# Fitting a nanobody to a Herpetosiphon ester cyclase

The target is an ester cyclase from Herpetosiphon: MSEQITLNRQIVHQFIEQCWNQKNLNRSEQLLSPDYVDHAYQPANQAGLIAILEQLSRSFPDHQQQILQTVAEADRVVVQLRFRATHLGEFRGIAPTGQTVDVAVYRMYRLAQGRIAEHWALFDTAGLFQQLQVSLDGQKACQR

The starting binder is a nanobody: EVQLVESGGGLVQAGGSLRLSCVASGITIGNRLMAWYRQPPGNERDWVATILLDLTAYADSVKGRFTVSRDNAKNTLYLQMNSLEPEDTATYYCWDGPSKIWGQGTLVTVSS

Computed backbone of the complex, before any changes:
């Protein structure tokens, strides 16, 4: 494994812990490229990342993402994550349920010059809503 | 039958503090999922704060200024509101998650 691929894996692991788990916005900014593009959130830049972190911290204040596996090649790093949290704040119009959730997340990062330049994600949204039991009665939760 | 009765509302100057109380009957609040909501004049009811066991969550607009807590001996849920702003003017409601019962509300008016 190249020294660069090893470093890229370490940068992504550090970013997951500092940004997503510790919610350290200053450290998050330091690990991102100035021209960072986020394909998972809106707007498609650092502001979108901050917005989703704030939303998750509001609705799921204890949220944590556990790294299960990491695959890296060239300038790409993919992490398989386990997202765990308690639904305590309003989320997309859904009143707090108190349910614990445990869903899958996959994130892909592109690294450039020792920094994260791009991000993609696949979040098990269907599993999340199933665990919140949102579709048990005629609520508007299925709108999207 | 579950009943929730809020009190402690009133008129307060901006920067001031109030503590709201919600006394429950027909249930023991214990470690239950409970929340505070507020309805500003002419607007929809907005979520404010939640408590479950030792876990709490707050709307962004009140985080750092409001604290939800409970006193199980008095079967009472509290909302401590500090550094109040005119935008906090609303009728505040207590909510019990399991029964989905609301209180009747207590009016808070924050003058500038």
């Amino acid at each position: 494994m190249s020294e660069q691929i090893t470093l890229n894996r370490q940068i992504v692991h550090q970013f997951i812990e500092q940004c997503w788990n510790q919610k350290n916005l200053n450290r998050s900014e330091q690990l991102l490229s100035p021209d960072y593009v986020d394909h998972a959130y809106q707007p498609a830049n650092q502001a979108g990342l901050i917005a989703i972190l704030e939303q998750l911290s509001r609705s799921f204040p204890d949220h944590q993402q556990q790294i299960l596996q990491t695959v890296a090649e060239a300038d790409r790093v993919v992490v398989q994550l386990r997202f765990r949290a308690t639904h305590l704040g309003e989320f997309r119009g859904i009143a707090p349920t108190g349910q614990t959730v445990d869903v899958a997340v996959y994130r892909m990062y592109r690294l450039a010059q020792g920094r994260i330049a791009e991000h993609w994600a696949l979040f098990d949204t269907a599993g999340l809503f199933q665990q919140l039991q949102v579709s048990l009665d005629g609520q508007k939760a299925c709108q999207r | 039958e579950v009943q929730l009765v809020e009190s402690g509302g009133g008129l307060v100057q901006a920067g001031g503090s109030l503590r709201l109380s919600c006394v429950a009957s027909g249930i023991t609040i214990g470690n239950r999922l409970m929340a505070w909501y507020r309805q500003p004049p002419g607007n929809e009811r907005d979520w404010v704060a939640t408590i479950l066991l030792d876990l709490t969550a707050y709307a962004d607009s009140v985080k750092g200024r409001f604290t939800v807590s409970r006193d199980n001996a008095k079967n009472t849920l509290y909302l401590q509101m500090n550094s109040l702003e005119p935008e906090d003017t609303a009728t505040y409601y207590c909510w019990d998650g399991p029964s989905k019962i609301w209180g009747q509300g207590t009016l808070v008016t924050v003058s500038s």

Residues are numbered sequentially along each chain, not by an antibody scheme. All structures and outcomes here are computed rather than measured, and real binding may differ.

The site is mostly loops, including the target's Pro61, Asp62, Leu88 to Glu90, and Ala95 to Thr97. Strands contribute Thr86 and Gly98, and a helix supplies Arg58.

At the start, the binder's CDR2 loop gathers Thr50, Leu52, Leu55 and Ala57 around target Leu88, while Leu33 in CDR1 meets target Thr97 and Gly98. From the framework, Trp47 lies against target Arg58, Gly89, Glu90 and Pro96, and Asp60 forms a salt bridge with that arginine.

## 1. Ala57→Val

Does Ala57→Val improve or worsen binding? It greatly worsens predicted binding. Ala57 rests against target Pro61 and Leu88, and with valine the binder has no reliable placement. The branched side chain may need more room than this spot offers.

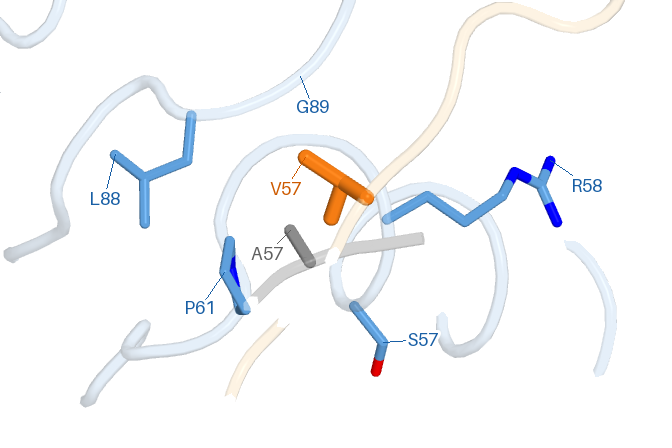
Ala57→Val near target Pro61 and Leu88, with the old side chain gray, the new one orange and target residues blue. The close-ups each come from a single predicted structure, whose polar contacts are dashed; some don't hold up in repeat predictions, and the text doesn't count them.

## 2. Ala57→Lys

Is Ala57→Lys tolerated without loss of affinity? No, predicted affinity falls far below that of the start. No convincing complex emerges, plausibly because a long, charged side chain suits the nonpolar surface of target Pro61 and Leu88 poorly.

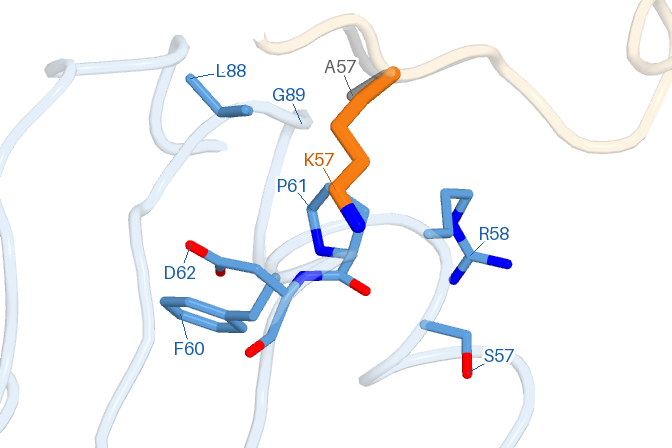
Ala57→Lys overlaid on the earlier pose, near target Pro61, Asp62 and Leu88.

## 3. Leu33→Met/Trp95→Leu

What does Leu33→Met/Trp95→Leu do to binding? Predicted binding becomes stronger, and this variant becomes the current lead. Position 33 moves its contacts from target Thr97 and Gly98 to Pro96 and Thr97. In CDR3, Trp95 only grazes target Ala95 and Pro96, and Leu95 makes no lasting contact.

Elsewhere, binder Leu55 gains target Asp62, while Thr50 loses target Pro96 and Leu52 loses target Gly98. Flexible methionine may follow the surface better, but this comparison cannot separate the two mutations.

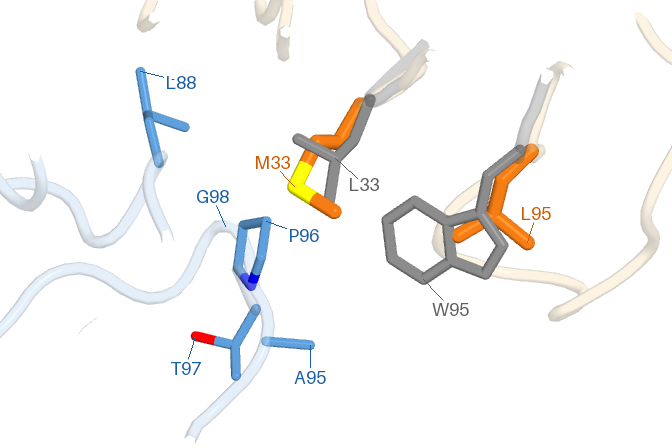
Leu33→Met/Trp95→Leu with target Ala95, Pro96, Thr97 and Gly98.

## 4. Ala57→His

Does Ala57→His help or hurt binding? It hurts badly in the prediction. Alanine's fit against target Pro61 and Leu88 gives way to an uncertain placement of the binder. Valine, lysine and histidine differ chemically but are all larger than alanine, which suggests a size limit.

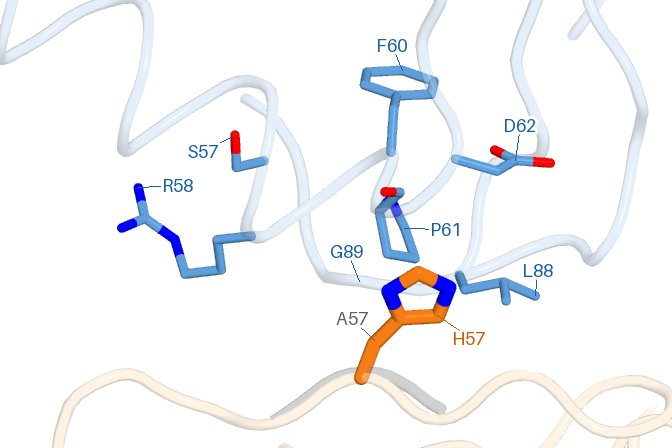
Ala57→His overlaid on the earlier pose, near target Pro61, Asp62 and Leu88.

## 5. Met33→Leu

Can the binder take Met33→Leu and keep its affinity? No, computed affinity drops sharply. Met33 touches target Pro96 and Thr97, whereas restoring leucine leaves no dependable complex. Methionine therefore matters alongside binder Leu95. Leu33 does form an interface in the starting design, with Trp95, so these positions may depend on each other.

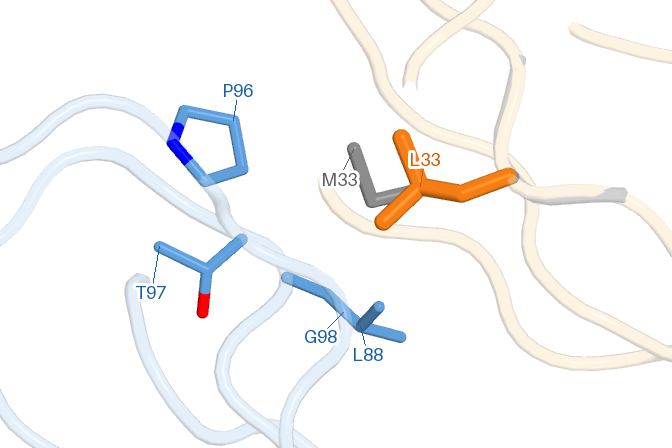
Met33→Leu overlaid on the earlier pose, beside target Pro96 and Thr97.

## 6. Met33→Thr

What consequence does Met33→Thr have? Binding is expected to become much weaker, and the binder cannot be placed with confidence. Short, polar threonine probably cannot match methionine's reach toward target Pro96 and Thr97. Like leucine, it is also branched.

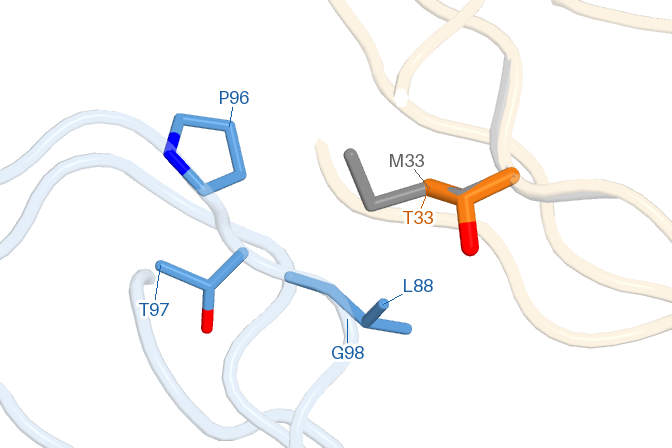
Met33→Thr overlaid on the earlier pose, beside target Pro96 and Thr97.

## 7. Leu52→Tyr/Pro98→Ala

Is binding better or worse with Leu52→Tyr/Pro98→Ala? It is predicted to be far worse. Leu52 leans on target Leu88, while the binder's Pro98, in CDR3, has no steady partner. The variant finds no trustworthy pose. Tyrosine might crowd the interface, or losing proline might loosen CDR3.

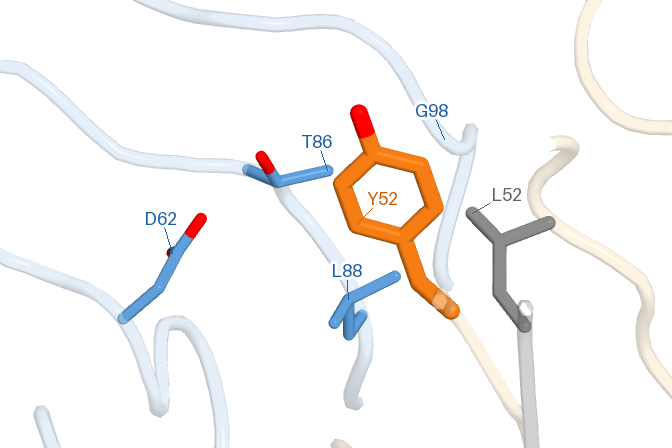
Leu52→Tyr with target Asp62, Thr86, Leu88 and Gly98.

## 8. Met33→Thr/Leu55→Phe

Is Met33→Thr/Leu55→Phe tolerated? No, modelled affinity falls steeply. In the current lead, Met33 meets target Pro96 and Thr97, and Leu55 meets target Asp62 and Leu88; the variant has no credible docking. Threonine alone already causes a large loss, so this says little about phenylalanine.

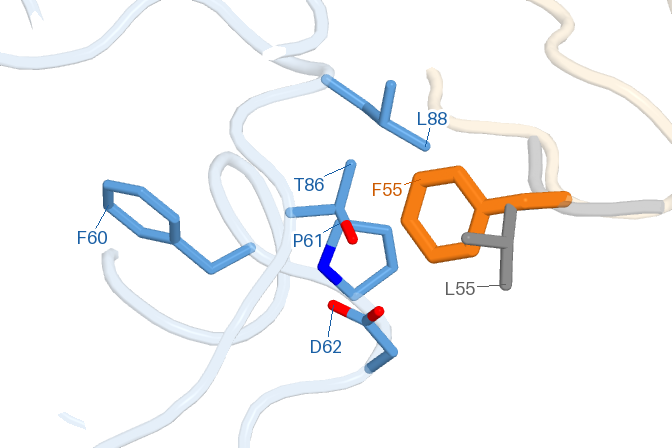
Leu55→Phe overlaid on the earlier pose, near target Asp62, Thr86 and Leu88.

## 9. Thr50→Ile

How does Thr50→Ile affect binding? Predicted binding becomes much weaker, with no well-defined complex. Thr50 both touches target Leu88 and hydrogen-bonds to its backbone. Isoleucine replaces the hydroxyl with extra hydrocarbon, probably removing a polar anchor while adding bulk.

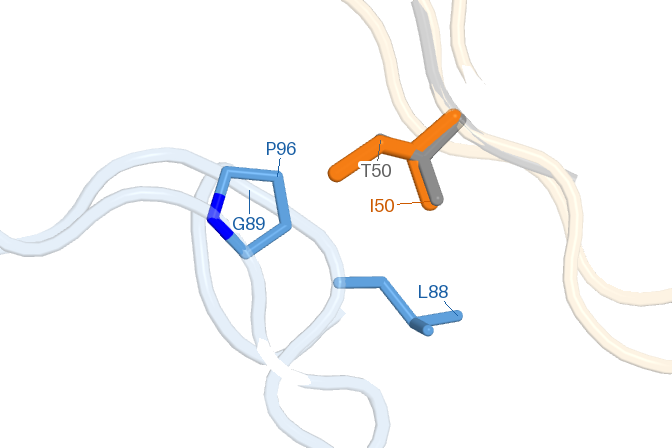
Thr50→Ile overlaid on the earlier pose, beside target Leu88, Gly89 and Pro96.

## 10. Leu52→Phe/Tyr58→His

Does Leu52→Phe/Tyr58→His improve or worsen binding? It worsens predicted binding greatly. Beforehand, Leu52 contacts target Leu88, and Tyr58, also in CDR2, just brushes target Arg58. Afterward, the binder's position is unresolved. An aromatic ring may fit poorly at 52, though neither phenylalanine nor tyrosine is tested alone.

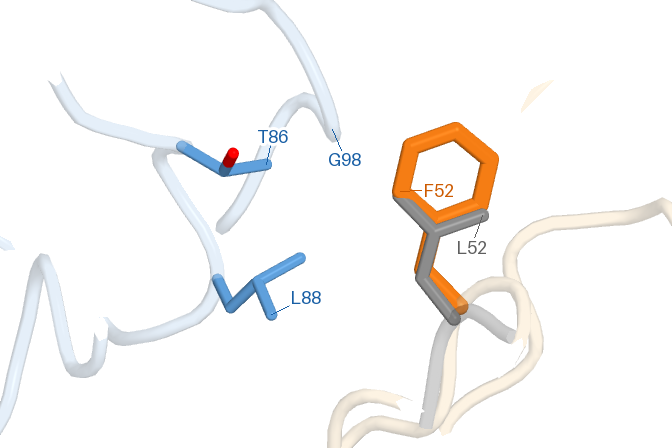
Leu52→Phe overlaid on the earlier pose, near target Thr86, Leu88 and Gly98.

## 11. Gly30→Ser

Is Gly30→Ser tolerated without loss of affinity? Yes, predicted affinity even improves, making this the current lead. Neither residue at this CDR1 position holds a contact with the target, but binder Met33 now reaches target Leu88. Serine is less flexible than glycine and may steady the loop, although the contacts do not establish that.

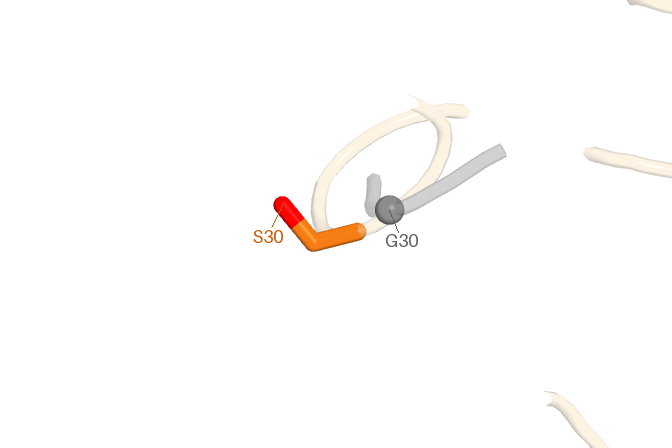
Gly30→Ser, with no target residue close enough to draw.

## 12. Thr50→Ser

What happens to binding with Thr50→Ser? It is predicted to strengthen, and the mutation joins the current lead. Serine keeps both the contact with target Leu88 and the hydrogen bond to its backbone, while binder Leu52 and Leu55 stop packing against that leucine.

Together with the isoleucine result, this suggests that the hydroxyl is what counts and that less bulk lets it settle more comfortably.

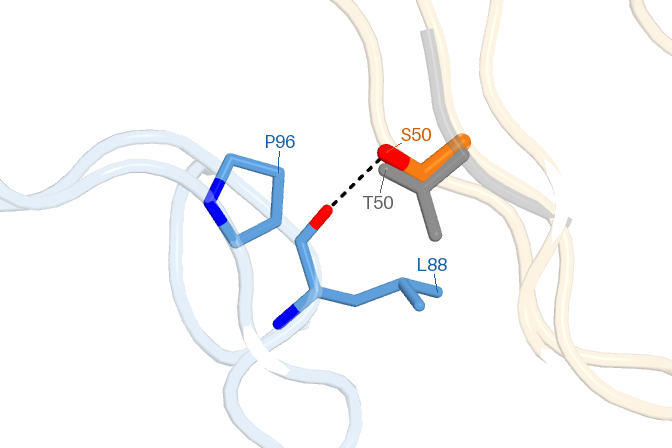
Thr50→Ser beside target Leu88 and Pro96.

## 13. Leu55→Lys/Pro98→Tyr

Does Leu55→Lys/Pro98→Tyr strengthen or weaken binding? It weakens computed binding severely. Leu55 lies against target Asp62 and Thr86; lysine forms a salt bridge with Asp62 but loses Thr86. Binder Tyr98 skims target Gln139, where proline had no steady contact, and Ala57 gains contact with target Pro61.

A salt bridge may not repay the cost of pulling charges away from water and giving up nonpolar packing. Either mutation could be responsible, however.

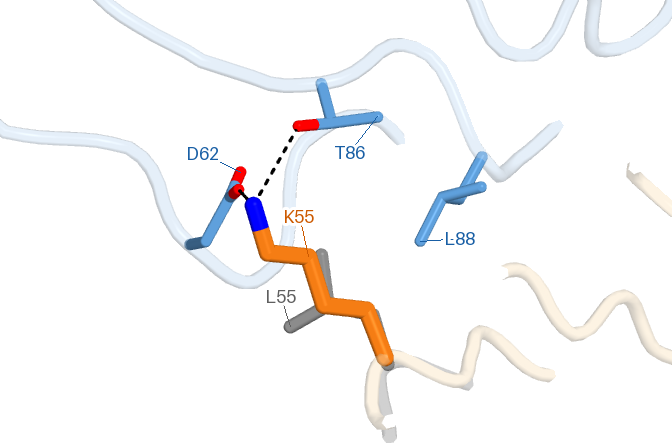
Leu55→Lys with target Asp62, Thr86 and Leu88.

## 14. Leu52→Gln/Ser99→Asn

Does affinity hold with Leu52→Gln/Ser99→Asn? Yes, predicted affinity is about unchanged, and the current lead stays in place. Leu52 by now only brushes target Thr86, Leu88 and Gly98. Glutamine rests against Gly98 and hydrogen-bonds to its backbone, but binder Met33 loses target Leu88, so gain and loss may cancel. Position 99, in CDR3, has no stable target contact either way.

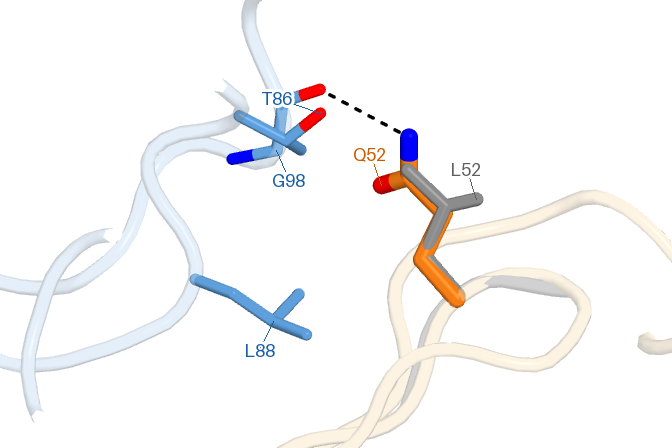
Leu52→Gln with target Thr86, Leu88 and Gly98.

## 15. Leu55→Glu

What consequence does Leu55→Glu have for binding? Predicted binding becomes far weaker. The binder shifts, and leucine's contacts with target Asp62 and Thr86 give way to a glancing touch on target Arg58. Repulsion between glutamate and Asp62 is a plausible cause. The lysine variant also fares badly, so losing a nonpolar side chain may matter too.

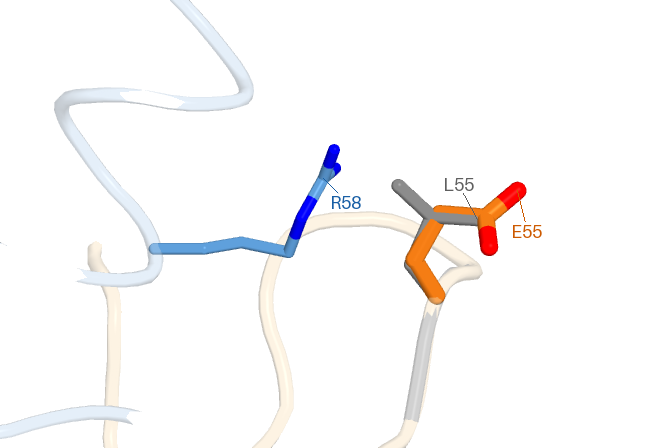
Leu55→Glu near target Arg58, with the old binder overlaid on the new pose.

## What this target wants

The best design overall carries Gly30→Ser/Leu33→Met/Thr50→Ser/Trp95→Leu: EVQLVESGGGLVQAGGSLRLSCVASGITISNRMMAWYRQPPGNERDWVASILLDLTAYADSVKGRFTVSRDNAKNTLYLQMNSLEPEDTATYYCLDGPSKIWGQGTLVTVSS

It is predicted to bind far better than the start, although confidence in its modelled interface is only moderate.

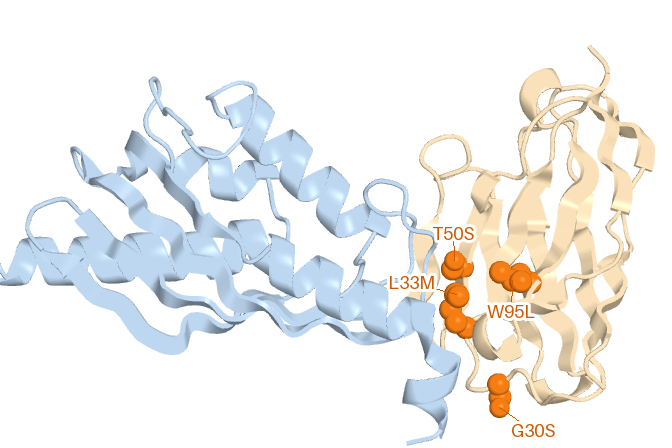
The final complex, with the target pale blue, the binder pale orange and side chains that differ from the start as orange spheres.

The predictions favor a binder built closely around target Leu88. That means a small hydroxyl side chain at 50, preferably serine, to bond with the leucine's backbone, and a compact alanine at 57. Flexible methionine at 33 spans target Leu88 and Pro96 to Gly98, while leucine at 55 covers target Asp62 and Thr86.

The framework contributes too, though these positions are untested: Trp47 lies over target Gly89, Glu90 and Pro96, and Asp60 pairs with target Arg58. Binder Ser30 seems to help indirectly, and Leu95 has no demonstrated benefit of its own.

The predictions argue against enlarging binder position 57, putting isoleucine at 50 or glutamate at 55, and using leucine or threonine at 33 alongside Leu95. With less certainty, because the evidence comes from paired mutations, they allow glutamine at 52 but discourage aromatic rings there and lysine at 55.